# Mutating a minibinder against a Hyphomonadaceae zinc metallopeptidase

The binder covered a largely hydrophobic patch between helices of its target, a neutral zinc metallopeptidase from Hyphomonadaceae, and reached from there to an acidic rim and a neighboring strand. All structures and binding outcomes described here were computed, and none was measured.

Target sequence: MSQPDLETFRDMTETAWANLPENYRKAAGRVVLHVQDLASEDVLREMDISNPMHLSGLYQGVPLTHDSVSFPYPDSARIFLYRKPILAEAQARPDVSLEELIAHVLIHELGHHFGYSDDEMHHLTGEDH

Starting binder, 94 residues: MSEEERRELLEYLLEGVPEEDRERAAEIYRELVMEPDSEFWQRFGVNAALTVLYDEGILSEEAVKRVYRKFKDSISAAEEFVERVKERKRRLYR

Structure prediction before any mutation:
Amino acid sequence: MSQPDLETFRDMTETAWANLPENYRKAAGRVVLHVQDLASEDVLREMDISNPMHLSGLYQGVPLTHDSVSFPYPDSARIFLYRKPILAEAQARPDVSLEELIAHVLIHELGHHFGYSDDEMHHLTGEDH
Amino acid sequence: MSEEERRELLEYLLEGVPEEDRERAAEIYRELVMEPDSEFWQRFGVNAALTVLYDEGILSEEAVKRVYRKFKDSISAAEEFVERVKERKRRLYR
Repeated sequence: MSQPDLETFRDMTETAWANLPENYRKAAGRVVLHVQDLASEDVLREMDISNPMHLSGLYQGVPLTHDSVSFPYPDSARIFLYRKPILAEAQARPDVSLEELIAHVLIHELGHHFGYSDDEMHHLTGEDH
Repeated sequence: MSEEERRELLEYLLEGVPEEDRERAAEIYRELVMEPDSEFWQRFGVNAALTVLYDEGILSEEAVKRVYRKFKDSISAAEEFVERVKERKRRLYR
């Protein structure tokens, strides 16, 4: 009974987003939050990921210029959080609360919106391994 | 980045901004880089401010790169960030 179900996890994600400083939420513009148990098979295939438990979050931006004339783009940036991988990580790291981990994943994906690479985000958070 | 460096960056940044846009550019930078209390958000805010100013057309790609080159010891992100913002490809957290 201790692990949140999907709806509770979604509420926690929305709370973590609302707790980000307002100026950064405003600077990001329209961002749609998606919460799912696992990444879809289409996403895993497109990103060449074999184990869905290895993908905790995904950022999908809206390009400023189009590289392909035949591919439609969504009108809002999207951040996906995947419940099962995140819960597994929280369980494996008893020194970090689930709320803190959700916020950490959100901030990482928001960093991609502002042009940070994975390595640059790790430097910024002090996770330089 | 020290508070002095953050002020110097703003002054340098505004030299590359058309006069009609300078008040807006300064407002965006102040809100994202100078007003936050935590060191993490102040540092995070530099790329956020540059991205917003680039997105709005206030800064050119070259102006953004000049800021990164001028302050390269204080900003860890490299000039490649402009390409990442332009493409906004899917990015993963594992």

The binder's Leu32, on helix 2, and Phe40, Trp41 and Phe44, on helix 3, covered the patch around target Tyr24, Ile107, Phe114 and Leu124. Helix 5 and the tail after it ran toward the strand carrying target Tyr59. Each step mutated the reference, meaning the best design so far, and was compared with it.

## 1. K89L and L92K

Binder Lys89, on helix 5, grazed target Tyr59, while Leu92 in the tail rested on target Met47, Ile49 and Leu55. The variant underperformed in silico and was dropped. Leu89 only brushed target Val62 and Leu64, and Lys92 target Pro63. Replacing a packed leucine with a charged side chain may have been the cost, though neither mutation was tested alone.

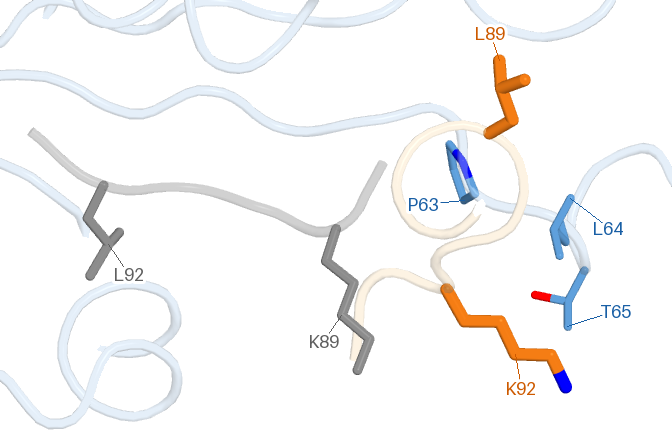
L92K and K89L near target Pro63, Leu64 and Thr65, with old side chains gray, new ones orange and target residues blue. Only one of the repeated predictions is pictured each time, with dashes for its possible hydrogen bonds; the text counts only contacts that most of the models share.

## 2. A48Y and R91F

On helix 3, Ala48 sat against target Tyr24 and Phe114. Tail residue Arg91 formed a backbone hydrogen bond with target Tyr59 and leaned on it and His112. The pair was predicted to be severely damaging and was discarded. No reliable binding pose emerged, plausibly because a tyrosine ring could not fit the space that had held alanine's methyl group.

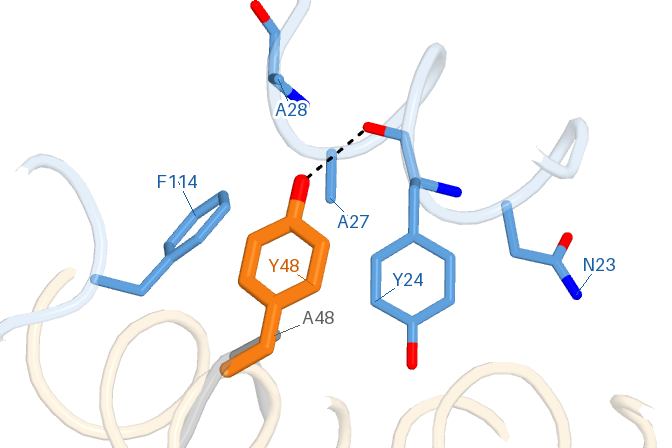
A48Y among target Tyr24, Ala27 and Phe114.

## 3. K89R and R90E

Binder Lys89 lay just within reach of target Tyr59, and its neighbor Arg90 formed a salt bridge with target Glu46 while touching Met47, Leu58 and Gln60. The mutations were predicted to be tolerated, and the reference stayed. Arg89 now met target Val62 and Glu90 target Leu64, suggesting that this end of helix 5 could absorb a charge reversal by changing partners.

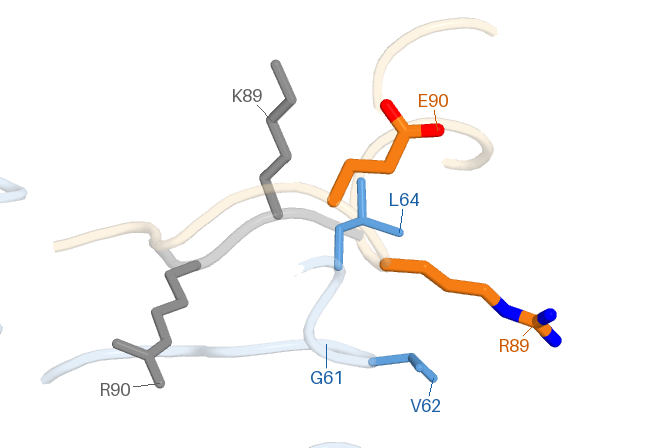
R90E and K89R beside target Gly61, Val62 and Leu64.

## 4. E61D and L92F

Glu61, on binder helix 4, had no lasting target contact, whereas Leu92 lay against target Met47, Ile49 and Leu55. This variant came out ahead in the prediction and became the reference. Asp61 also stayed off the target, Phe92 only skimmed target Met47 and Leu58, and binder Phe44 lost its backbone hydrogen bond to target Tyr116. These contacts did not explain the gain.

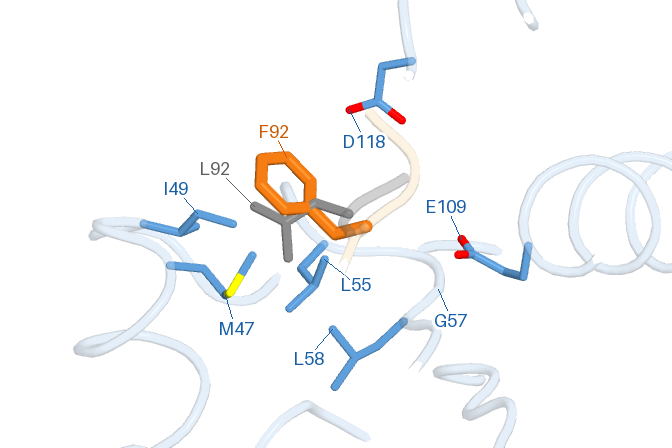
L92F with target Met47, Ile49, Leu55 and Leu58.

## 5. A77T and F92Y

Ala77, in a binder loop, made no consistent contact, and Phe92 skimmed target Met47 and Leu58. Predicted affinity was essentially unchanged, so neither mutation was kept. The pose shifted, placing Tyr92 on target Gly61, Val62 and Pro63 while Thr77 stayed free. Hydrogen bonds were both gained and lost elsewhere, perhaps balancing out.

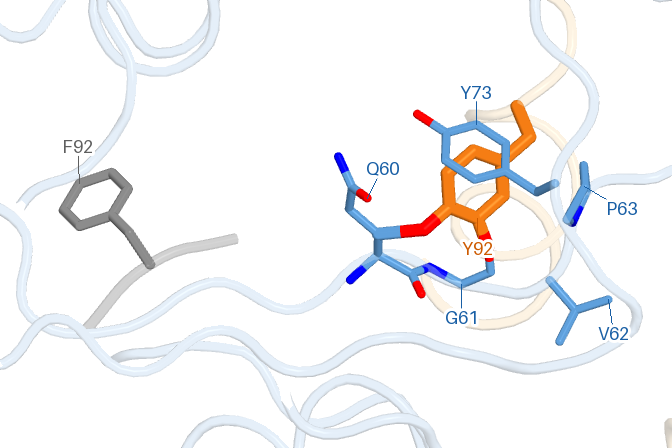
F92Y near target Gly61, Val62 and Pro63.

## 6. T51V and V52L

On helix 3, Thr51 touched target Phe114 and Val52 touched target Ala27. The variant scored level with the reference, which was retained. Despite a shift in pose, both new residues kept the same partners, so these positions apparently had room for modest aliphatic changes.

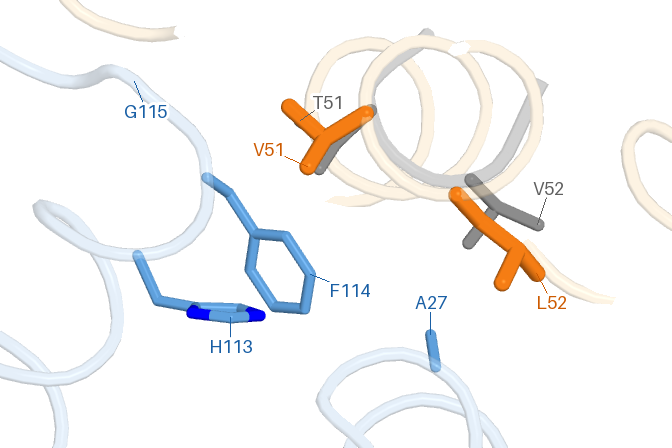
T51V and V52L alongside target Ala27 and Phe114.

## 7. L32W and F44H

Binder Leu32 covered target Asn23, Tyr24 and Ala27, and Phe44 was nested among target Tyr24, Leu110, Gly111, Phe114, Tyr116, Met121 and Leu124. Predicted affinity was far lower, and the variant was rejected. It could not be placed on the target with confidence. A polar histidine probably suited the hydrophobic pocket poorly, and tryptophan may have crowded the target helix, but the effects could not be separated.

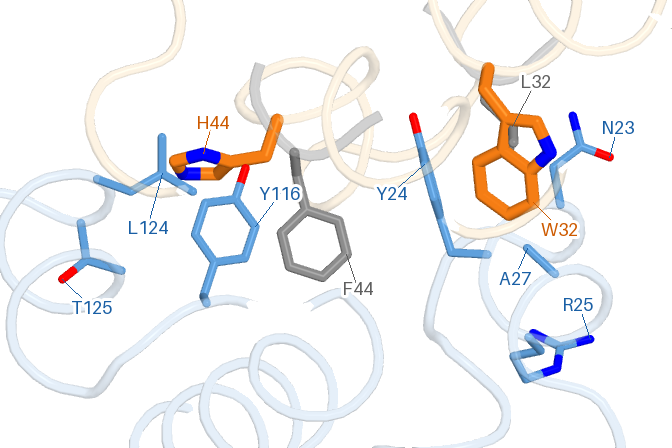
F44H and L32W with target Asn23, Tyr24, Tyr116 and Leu124.

## 8. W41F and R88F

Trp41 of helix 3 lay on target Pro21, Tyr24 and Ile107. Arg88 of helix 5 contacted target Tyr59, Gly61 and His113, with a backbone hydrogen bond to Gly61. The pair scored far below the reference and was not kept. Its binding mode was uncertain. The smaller ring at position 41 may have left hydrophobic surface uncovered, or position 88 may have needed a flexible, polar side chain.

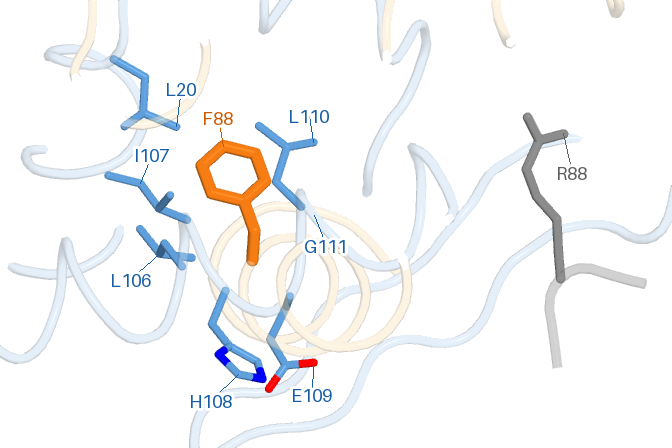
R88F, overlaid on the earlier pose, with target Leu20 and Leu106 through Gly111.

## 9. R91L and Y93F

In the reference tail, Arg91 made only glancing contact with target Tyr59, as did Tyr93 with target Gly57 and Glu109. The prediction was a tie, leaving the reference in place. Leu91 and Phe93 formed backbone hydrogen bonds with target Tyr59, Ser56 and Gly57, and Phe93 settled against target His104, Val105 and His108. Closer seating of the tail thus seemed to add little.

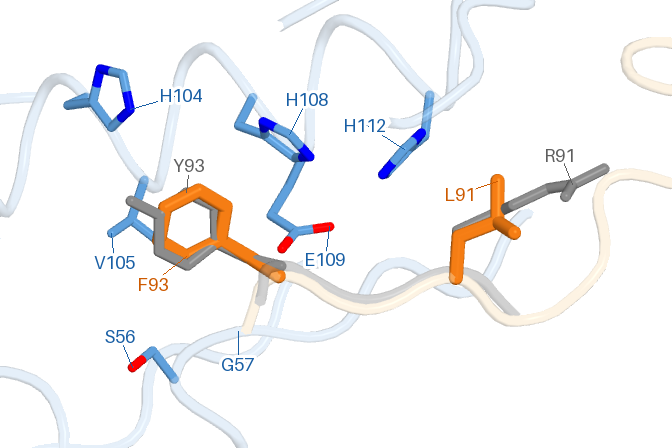
Y93F and R91L near target Ser56, Gly57, His108 and His112.

## 10. F44M and Y93R

Binder Phe44 filled the pocket bounded by target Tyr24, Phe114, Tyr116 and their neighbors, while Tyr93 brushed target Gly57 and Glu109. The variant came out behind in the prediction and was set aside. Met44 reached only target Ile107, Phe114 and Leu124. The new arginine formed salt bridges with target Glu89 and Glu127 but also approached the target's own Arg93. Lost aromatic packing was a likely cause, with charge repulsion possibly contributing.

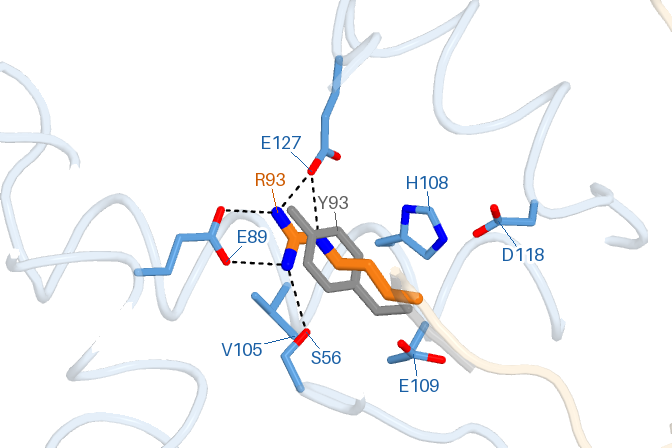
Y93R among target Ser56, Glu89, His108 and Glu127.

## 11. R91Y and F92K

Tail residue Arg91 lightly touched target Tyr59, and Phe92 did the same to target Met47 and Leu58. The changes were predicted to be tolerated but were not carried forward. Neither new residue held a stable contact, which suggested that the interface depended little on these side chains.

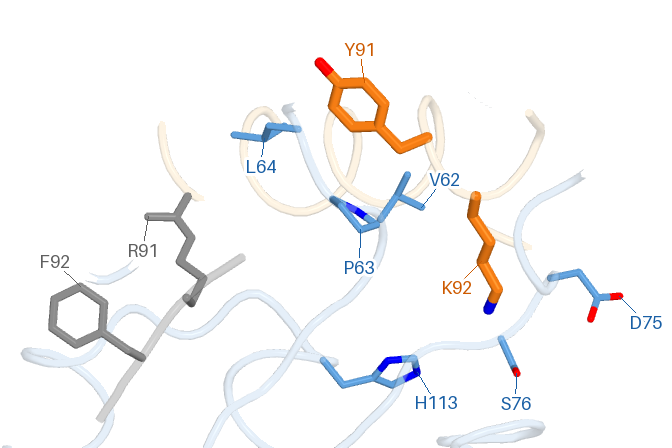
F92K and R91Y with target Val62, Pro63 and Leu64.

## 12. R91F and Y93F

Binder Arg91 and Tyr93 sat loosely, the first by target Tyr59 and the second by target Gly57 and Glu109. In silico the variant performed about as well as the reference, which stood. Both rings made only faint contacts, Phe91 with target Leu58 and Tyr59, and Phe93 around target Gly57 and His108. Tolerance of R91F here pointed to A48Y as the problem in step 2, although the backgrounds differed.

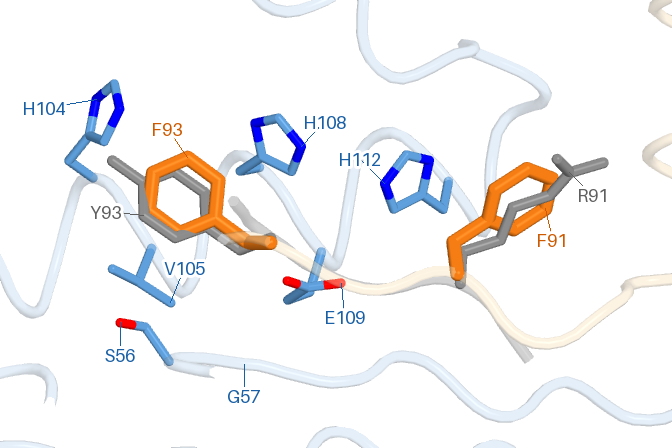
Y93F and R91F beside target Gly57, His108, Glu109 and His112.

## 13. E31Y and A77S

Glu31, on helix 2, hydrogen-bonded through its backbone to target Asn23, and loop residue Ala77 had no regular partner. The variant outperformed the reference in silico and replaced it. Tyr31 kept the backbone bond and also packed against Asn23, while Ser77 remained off the target. Elsewhere, binder Tyr68 gained a hydrogen bond to target Glu120, Phe44 regained its bond to target Tyr116, and Ala48 again met target Tyr24. The ring's broad face may have helped, but an indirect effect of the serine could not be excluded.

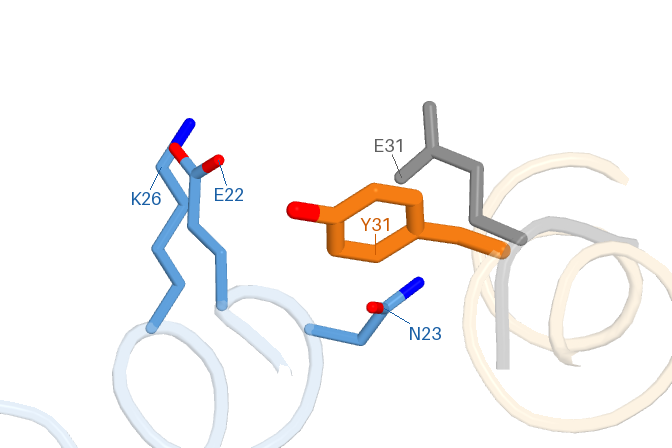
E31Y next to target Glu22, Asn23 and Lys26.

## 14. A48M and R91S

Binder Ala48 was tucked against target Tyr24 and Phe114, and Arg91 hydrogen-bonded to the backbone of target Tyr59. Predicted affinity was much lower, so the reference was kept. Ser91 still bonded to Tyr59, through its backbone, and Met48 touched both target rings, but binder Phe44 lost contact with those rings and its bond to target Tyr116. The longer side chain probably displaced Phe44, consistent with the crowding suspected for tyrosine at position 48.

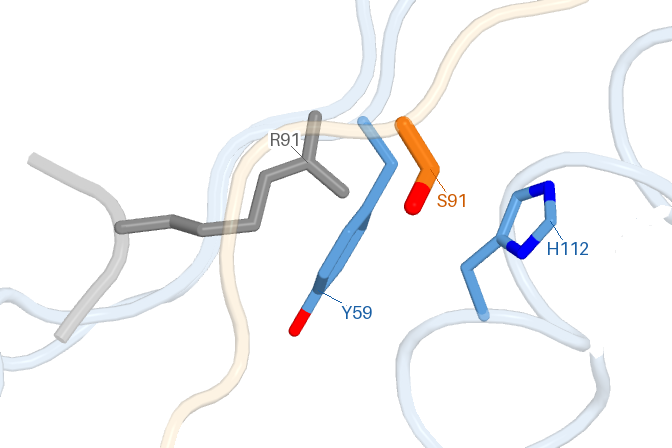
R91S with target Tyr59 and His112.

## 15. F81S and Y93K

Phe81, on helix 5, lay over target Gly115, while binder Tyr93 by now had no persistent contact. The variant fell far behind in the prediction and was discarded. Ser81 scarcely reached target Gly115 and Glu120, and Lys93 grazed target His54 and Leu55. Binder Tyr68, Asp73 and Ile75 lost contacts with target Glu120, His123 and Asp119, respectively. Glycine leaves backbone exposed for a ring to cover, so removing Phe81 may have loosened this whole flank.

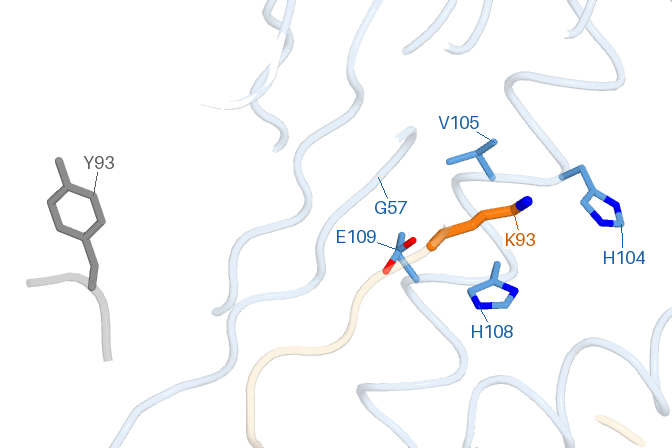
Y93K near target Gly57, His104 and His108.

## 16. Y68K and D73L

Tyr68, on helix 4, hydrogen-bonded to target Glu120, and Asp73 in the following loop to target His123. The pair was predicted to be damaging and was not adopted. Neither replacement engaged the target, even though lysine's charge complemented Glu120. Binder Ser74 bonded to that glutamate instead, apparently without making up for the lost interactions.

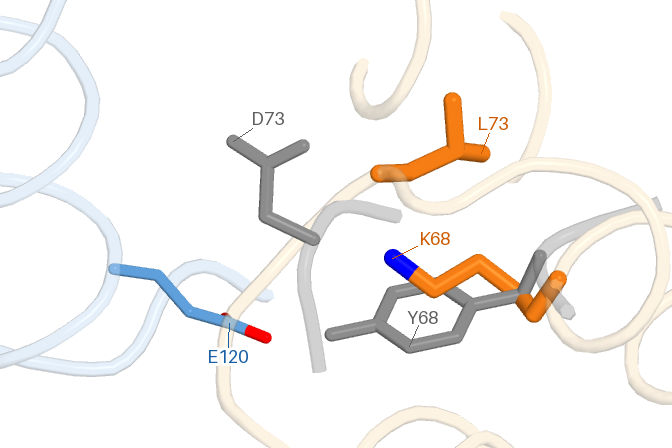
D73L and Y68K with target Glu120.

## The resulting design

The best design came from step 13 and carried E31Y, E61D, A77S and L92F. It scored far above the starting binder, and its interface was predicted with confidence.

Final binder: MSEEERRELLEYLLEGVPEEDRERAAEIYRYLVMEPDSEFWQRFGVNAALTVLYDEGILSDEAVKRVYRKFKDSISSAEEFVERVKERKRRFYR

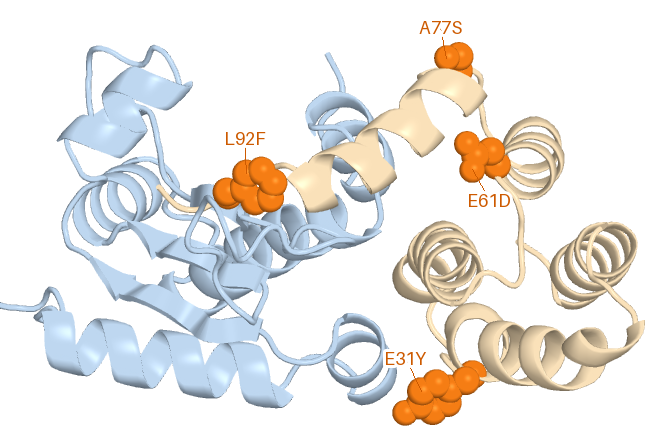
The final complex, with the target pale blue, the binder pale orange and side chains that differ from the start as orange spheres.

## What the predictions favored

The predictions favored a closely fitted hydrophobic core. Binder Leu32, Phe40, Trp41 and Phe44 covered the patch around target Tyr24, Ile107, Phe114 and Leu124, with phenylalanine preferred at position 44 and a small alanine beside it at 48. Binder positions 51 and 52 accepted conservative aliphatic replacements.

Around that core, the favored design placed Tyr31 against target Asn23 and Phe81 over target Gly115. It met the acidic rim with polar groups: binder Tyr68, Ser76 and Arg84 engaged target Glu120, and binder Asp73 bonded to target His123. Binder Arg88 spanned target Tyr59 and His113. Tail positions 91 to 93 accepted varied side chains, and extra contacts there did not reliably raise predicted affinity.

Because mutations came in pairs, these single-position preferences remained inferences. With that limit, the predictions argued against enlarging binder Ala48, replacing Phe44 with histidine or methionine, shrinking Phe81, or removing the hydrogen bonds of Tyr68 and Asp73. They also suggested caution with a bulkier residue at 32, a smaller ring at 41 or an aromatic in place of Arg88.